The target is anthranilate phosphoribosyltransferase from Anaerolineae.

Target sequence: MTTSVNPTKLHQELLAAGLPVVSVASDGRVDYSRDLTTTEQITAAAVIAAHNTSQSTEEARIAAYFDSGISLQDLVFALWYKIMQGDATNADAIQASMDSINTTIH

Starting binder sequence: SEEVEELAKVIREYLILEYGLDEEEELSVEEIFERFSKVIPPPNLPPKERRYDRYSSRYQEAVREAPRLLSKV

Folding the sequences together gives this model.
């Protein structure tokens, strides 16, 4: 896992510069919704060069949830069953795991 | 209904990332749930390691919203 880029943060930095960014990959590749003009390419390069990789507590916690084996699928289905079916079994188990992880990350 | 609308947004992102739903497609909450109902129960071992970088900003946004909603409800 490479940590030279904070993809969520770089995405927001590029959006703030007015660029039509869709996604930033973990290796720093940026996907745009259209081709950039020459001026926009220069702007993107400057933003990427200035990028600050620091990670928030929330970002660190979320990374830890997924490192522990919780998946997006697990979360989505647990939410569906809790909200639409009144069955909180999986949601409660996931919440307990997240609460435990949160005690170790500030 | 607010919880239901937030759930639909989370499910929409999940369908885009894991099942290739067209992100430009305008879907109602009901249409999103109908699409989702076709993957209940979740299929075993779909090929999820493919082109979606789990650390990309798009994946990270989807995975941030789901835990936030879970803790909220």
């Amino acid at each position: 896992m490479t940590t030279s880029v904070n993809p969520t943060k770089l995405h927001q930095e590029l959006l703030a510069a007015g660029l039509p960014v869709v996604s930033v990959a973990s290796d720093g590749r940026v996907d745009y919704s259209r081709d950039l003009t020459t001026t926009e390419q220069i702007t993107a390069a400057a933003v990427i060069a200035a990028h600050n990789t620091s990670q928030s507590t929330e970002e660190a916690r979320i990374a830890a949830y997924f490192d522990s084996g919780i998946s997006l699928q697990d979360l989505v289905f647990a939410l569906w069953y809790k909200i639409m079916q009144g069955d909180a079994t999986n949601a409660d188990a996931i919440q307990a795991s997240m609460d435990s992880i949160n005690t170790t990350i500030h | 209904s607010e919880e239901v609308e937030e759930l639909a947004k989370v499910i929409r992102e999940y369908l885009i990332l894991e099942y290739g739903l067209d992100e430009e497609e305008e879907l109602s909450v009901e249409e999103i749930f109908e699409r989702f109902s076709k993957v209940i129960p979740p299929p075993n071992l779909p090929p999820k390691e493919r082109r979606y970088d789990r650390y990309s900003s798009r994946y990270q946004e989807a995975v941030r919203e789901a835990p936030r909603l879970l803790s909220k409800v």

All structures and changes in binding described here come from computation, not from experiment.

## Variant 1: A66E

Binder residue A66, in helix 3, rests against the target's L75. With A66E, the design is predicted to bind much more weakly, and no reliable placement on the target emerges. A larger, charged side chain probably cannot fit into this snug, nonpolar spot. The starting sequence remains the working design.

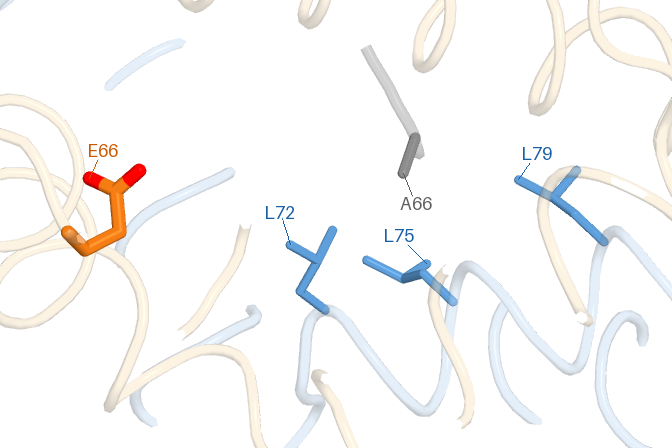
A66E laid onto the earlier design's pose near target L72, L75 and L79, with the old side chain gray, the new one orange and target residues blue. Each close-up shows one of several predicted models, with close polar atoms joined by dashes; only those that persist from model to model count as bonds in the text.

## Variant 2: Q60L

Q60L replaces a helix 3 glutamine that only grazes the target's T8. Predicted binding is about the same, and the mutation is not kept. Leucine brushes target T8 and I62, while nearby contacts rearrange and binder R68 loses its salt bridge to target E58. The position seems too peripheral to reward a greasier side chain.

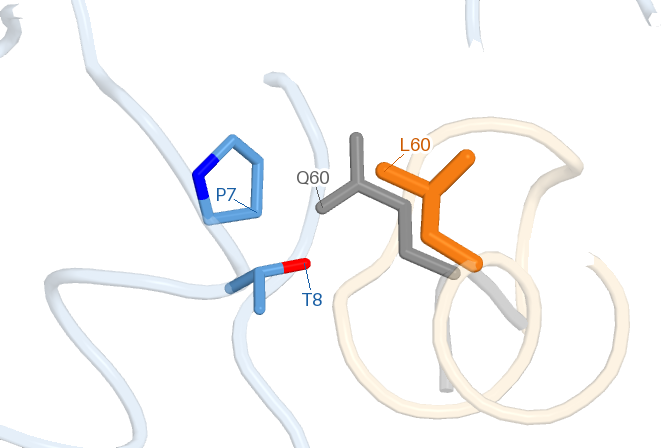
Q60L beside target P7 and T8.

## Variant 3: D53V

In the loop before helix 3, binder D53 hydrogen-bonds to the target's S26, including its backbone. The D53V variant is predicted to bind much more weakly and is dropped. Valine makes no lasting contact, the binder shifts, and its S57 loses touch with target P7 and H11. The aspartate's hydrogen bonds likely anchor this whole stretch.

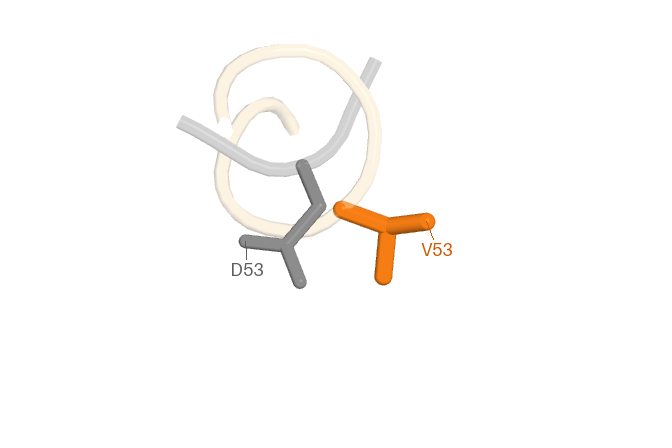
D53V, with the old binder laid onto the new pose and no target residue close enough to draw.

## Variant 4: V73Q

The binder's last residue, V73, lies against target K82 and I83, and its backbone hydrogen-bonds to K82. V73Q is predicted to bind more weakly, so valine stays. Glutamine still touches K82 but gives up I83, and the hydrogen bond passes to the backbone of binder L70. A polar side chain is probably a poorer partner for the isoleucine.

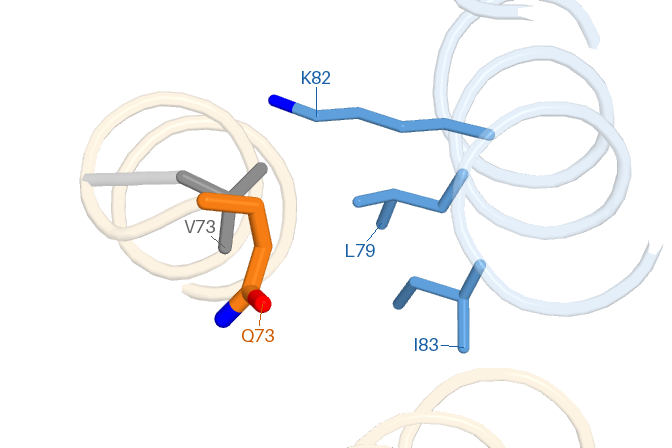
V73Q near target L79, K82 and I83.

## Variant 5: V63T

V63T swaps a methyl group for a hydroxyl on a helix 3 residue that contacts the target's F66 and L72. The prediction shows no real change in binding, and the working design keeps valine. Threonine meets the same partners, suggesting that a little polarity is tolerated when the small, branched shape is preserved.

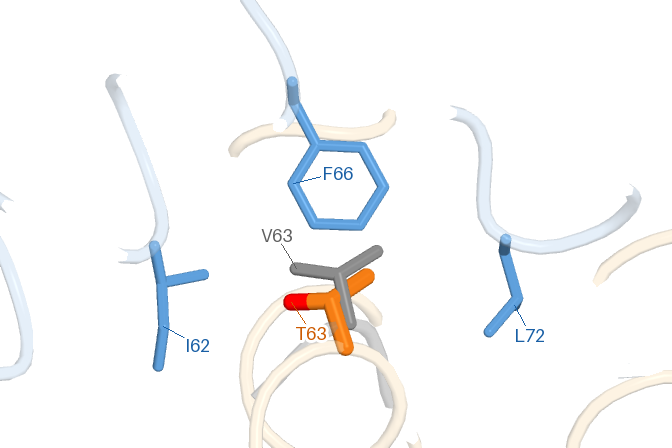
V63T among target I62, F66 and L72.

## Variant 6: Y14F

Binder Y14, in helix 1, covers target L72, Q73, V76 and F77 and hydrogen-bonds to Q73. Y14F, which removes its hydroxyl, is predicted to bind about as tightly and is not adopted. Phenylalanine retains L72, Q73 and V76 but loses F77 and the hydrogen bond, so those interactions appear to add little.

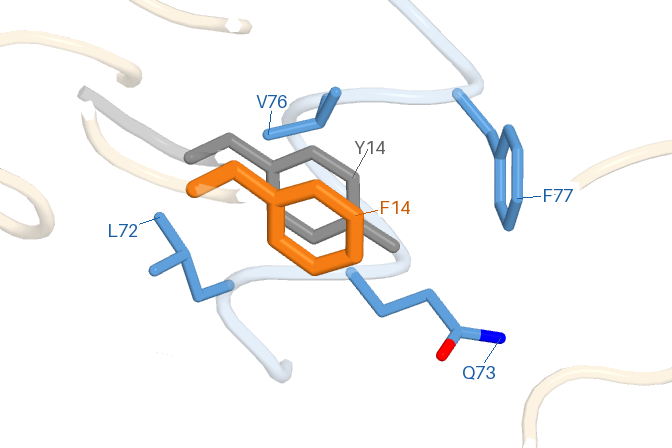
Y14F against target L72, Q73, V76 and F77.

## Variant 7: L7R

L7R puts arginine in place of a helix 1 leucine nestled among the target's L79, W80, I83 and M84. Much weaker binding is predicted, and the variant is discarded. Its position on the target is too uncertain to read contacts from, but burying a charge in such a hydrophobic patch is the likely problem.

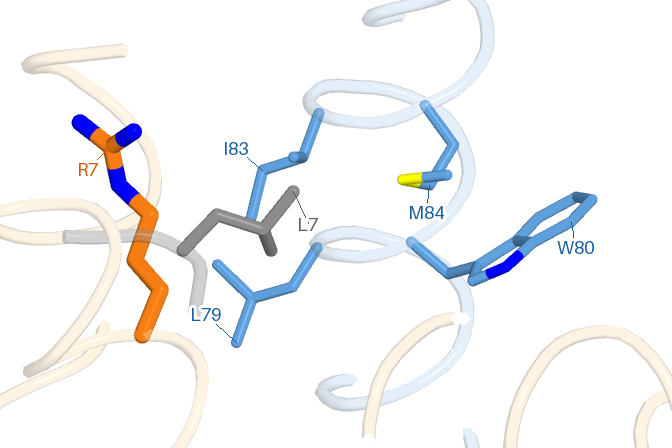
L7R with target L79, W80, I83 and M84.

## Variant 8: Y55G

Y55, in the binder loop leading into helix 3, leans on the target's S26. With Y55G the binder is predicted to bind more tightly, and this becomes the working design. Glycine only skims target P7 and S26, while binder A62 gains contact with target L72. The benefit may come from backbone freedom or reduced bulk, letting the loop and helix settle better.

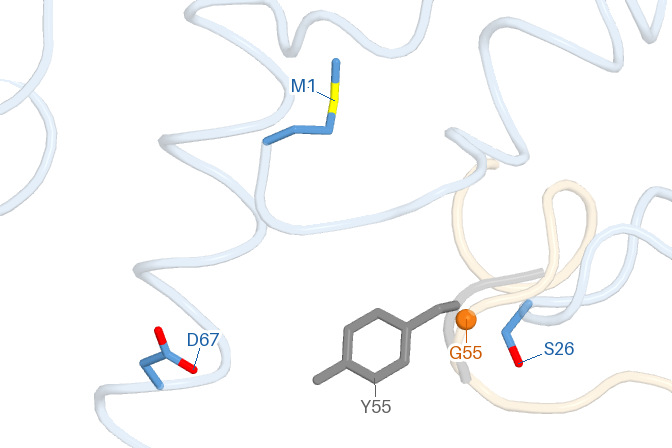
Y55G near target M1, S26 and D67.

## Variant 9: Y14L

Y14L removes the aromatic ring that spans target L72, Q73, V76 and F77, along with the hydroxyl that bonds to Q73. This variant is predicted to bind more weakly than the working design and is set aside. Leucine keeps the same partners that phenylalanine did, so the difference probably lies in how well a broad, flat ring covers them.

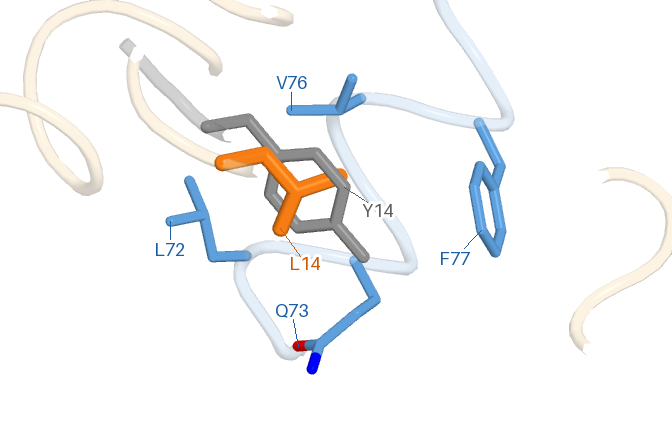
Y14L against target L72, Q73, V76 and F77.

## Variant 10: S56A

Binder loop residue S56 makes glancing contact with target P7 and the stretch from S23 to S26. The prediction for S56A is weaker binding, so serine is retained. Alanine has the same light contacts, which leaves the loss unexplained. The serine hydroxyl may help shape the start of helix 3.

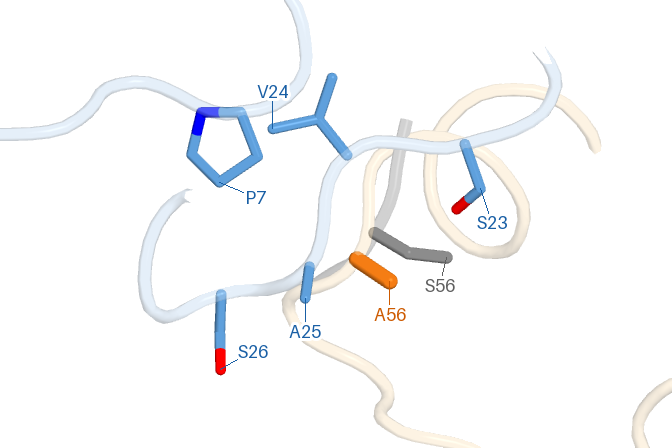
S56A beside target P7, S23, V24, A25 and S26.

## Variant 11: E61L

E61, in binder helix 3, has no consistent partner on the target. E61L is predicted to bind much more tightly and joins Y55G in the working design. Leucine settles against target T8 and H11. Binder S57 and Q60 also reach T8 and P67 reaches I62, although Y59 and A62 leave target L72. A nonpolar side chain likely covers surface that the charged glutamate left unused.

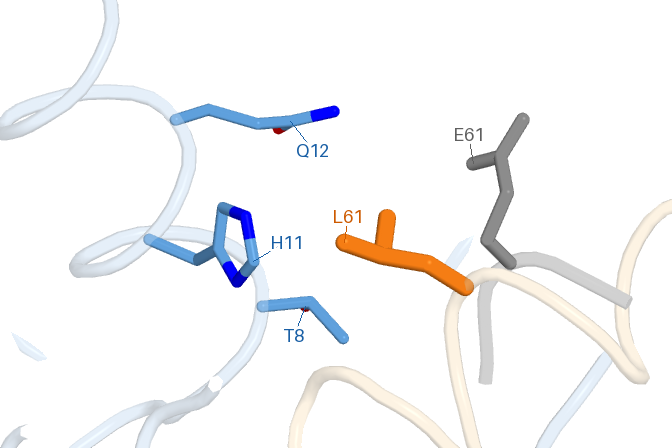
E61L next to target T8, H11 and Q12.

## Variant 12: V4E

Near the start of helix 1, binder V4 touches the target's M84. V4E is predicted to bind more weakly and is not carried forward. Glutamate still reaches M84, but a charged group is probably a worse match for methionine, even at the rim of the hydrophobic patch.

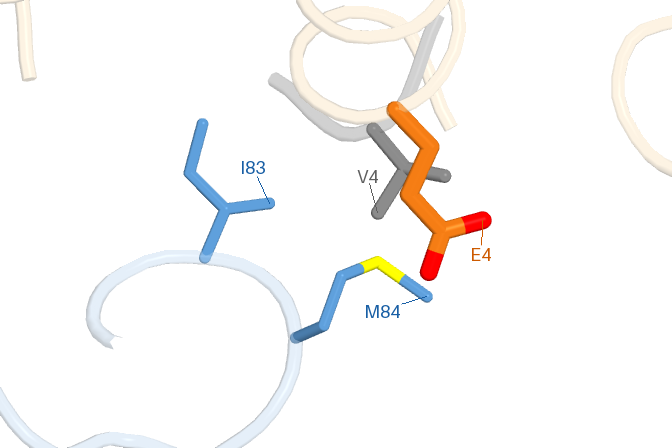
V4E near target I83 and M84.

## Variant 13: P47K

P47K changes a binder loop proline that makes no persistent contact with the target. The variant is predicted to bind far more weakly, so proline stays. Lysine finds no partner either, but the binder moves: its E3 and V4 leave target I83 and M84, Y14 loses its hydrogen bond to Q73, and R50 meets target F66. Proline's rigidity may hold the loop in a shape that positions the rest of the binder.

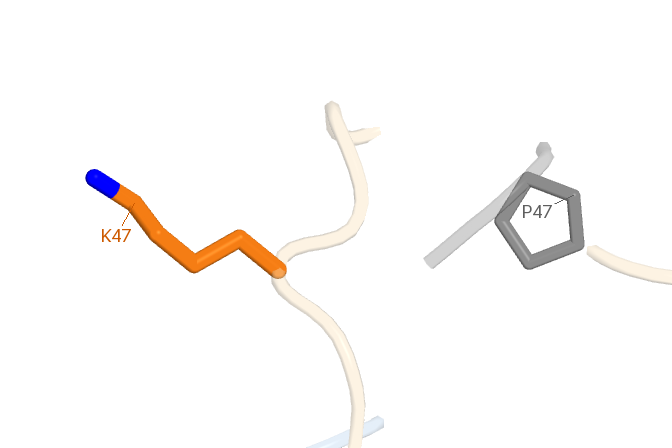
P47K, with the old binder laid onto the new pose and no target residue near enough to show.

## Variant 14: P67V

Binder P67, within helix 3, sits among the target's I62, Y65, L75 and M98. P67V leaves predicted binding essentially unchanged and is not taken up. Valine contacts the same residues, with some gains and losses elsewhere. This pocket seems to need a compact nonpolar group more than proline's particular backbone geometry.

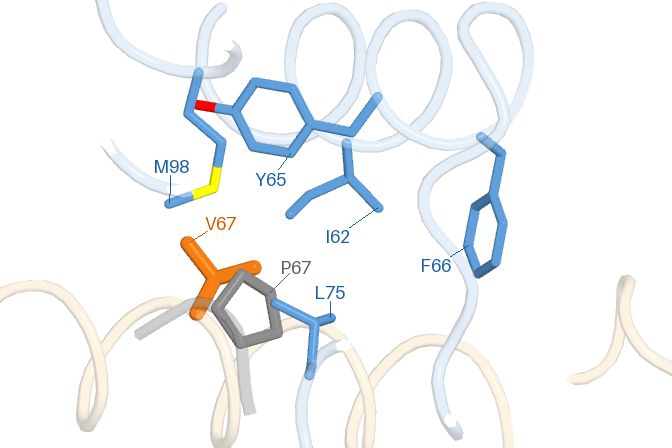
P67V among target I62, Y65, F66, L75 and M98.

## Variant 15: D53P

D53P places proline at the loop position where aspartate hydrogen-bonds to target S26. It is predicted to bind much more weakly, and the working design is unchanged. Like valine, proline forms no stable contact with the target. Neither side chain can hydrogen-bond, which points again to the importance of the link to S26.

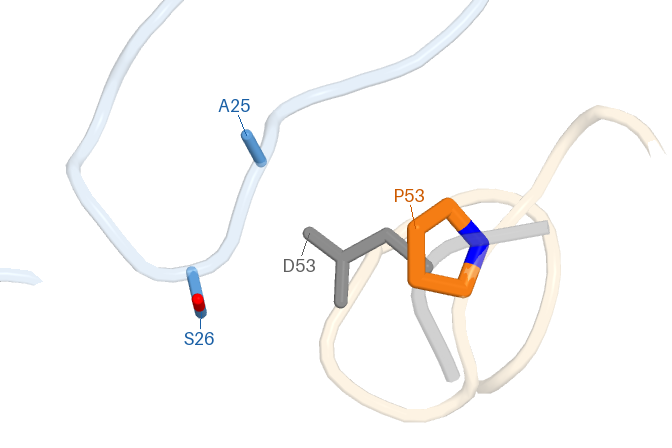
D53P near target A25 and S26.

## Variant 16: V63K

V63K introduces a long, charged side chain where the binder's valine meets target F66 and L72. Binding is predicted to be far weaker, and the mutation is rejected. Lysine keeps F66 but loses L72, and binder S57 and Q60 come away from target T8. Since threonine was tolerated, length or charge is a likelier cause than polarity alone.

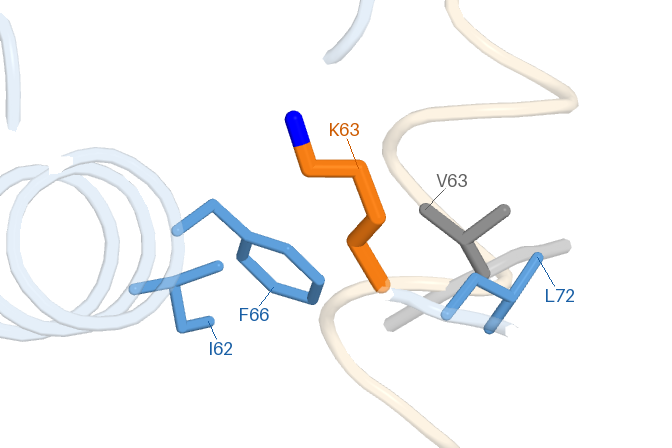
V63K among target I62, F66 and L72.

## Variant 17: R64Y

In the working design, R64 of helix 3 lies along the target's I62. R64Y is predicted to bind much more weakly, so arginine remains. Tyrosine touches more of the target (T8, E59 and I62), yet binder D53 loses its bond to the S26 backbone and V4 leaves target M84. The stiff ring may push the binder out of register, and it removes a positive charge near target E58 and E59.

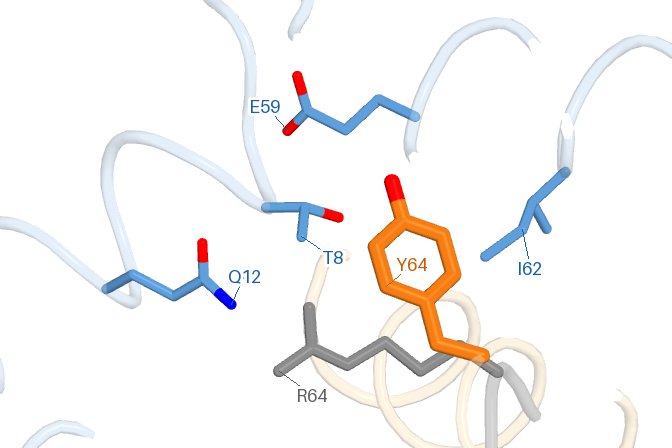
R64Y with target T8, Q12, E59 and I62.

## Variant 18: V73E

V73E makes an acid of the terminal valine, which touches target K82 and I83 and bonds to K82 through its backbone. The result, predicted to bind much more weakly, is not kept. Despite the nearby lysine, glutamate holds no lasting contact, and the backbone of binder L70 takes over the bond to K82. As with glutamine, losing nonpolar contact is the likely cost, and the charge appears to worsen it.

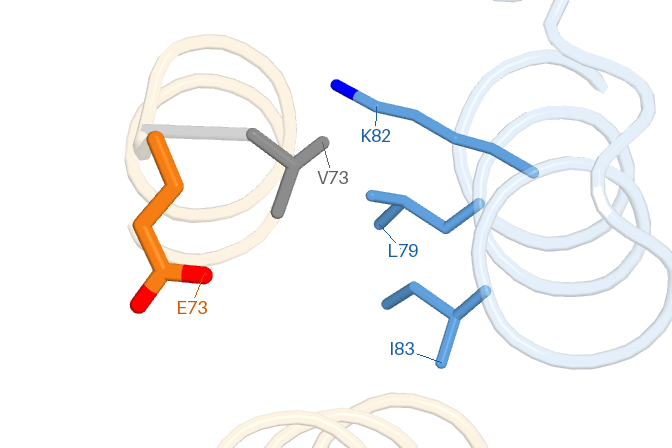
V73E near target L79, K82 and I83.

## Variant 19: D53E

D53E keeps the charge of the binder aspartate that hydrogen-bonds to target S26 but lengthens it by a methylene. It is predicted to bind more weakly and is left out. Glutamate merely brushes target A25, without the bonds to S26, and binder R58 loses its backbone hydrogen bond to target S23. The site seems to depend on aspartate's exact reach as well as its chemistry.

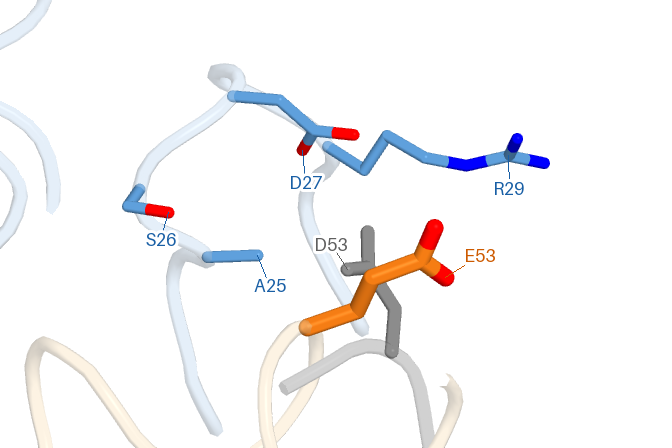
D53E near target A25, S26, D27 and R29.

## The final design

The best design overall carries Y55G and E61L and is predicted to bind much more tightly than the starting binder, with a confidently modelled interface.

Final binder sequence: SEEVEELAKVIREYLILEYGLDEEEELSVEEIFERFSKVIPPPNLPPKERRYDRGSSRYQLAVREAPRLLSKV

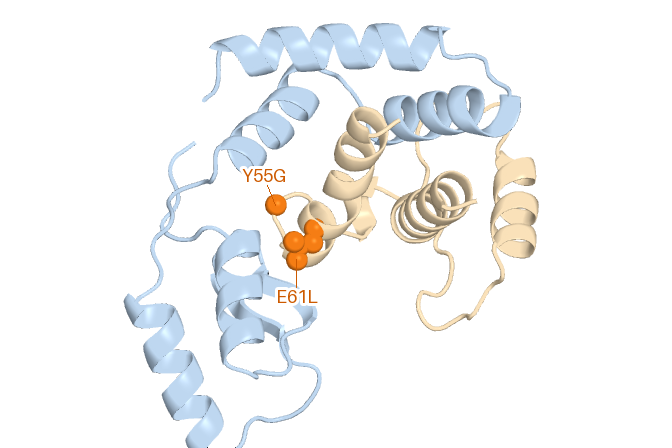
The final complex, with the target pale blue, the binder pale orange and the side chains that differ from the start as orange spheres.

## What this target wants

The predictions favor nonpolar cover for the target's helical surface from L72 to M84. Binder V4, L7, I11, F33, F36 and I40 supply much of it, mostly around target W80 and M84, though only the first two were varied. Position 14 does best with an aromatic ring, with or without the hydroxyl, and position 73 with valine against target K82 and I83.

Along binder helix 3, the predictions favor compact side chains facing target F66, L72 and L75: valine or threonine at 63, alanine at 66, and proline or valine at 67. Leucine at 61, against target T8 and H11, gives the largest predicted gain.

The target's S23 to S26 stretch calls for well-placed hydrogen bonds, from binder D53, S57 and the backbone of R58. The loop leading there fares best with proline at 47, glycine at 55 and serine at 56, although these make little or no direct contact.

The changes to avoid, according to the predictions, are charges at binder positions 4, 7, 63, 66 and 73, tyrosine in place of R64, and replacements for D53, even one as similar as glutamate.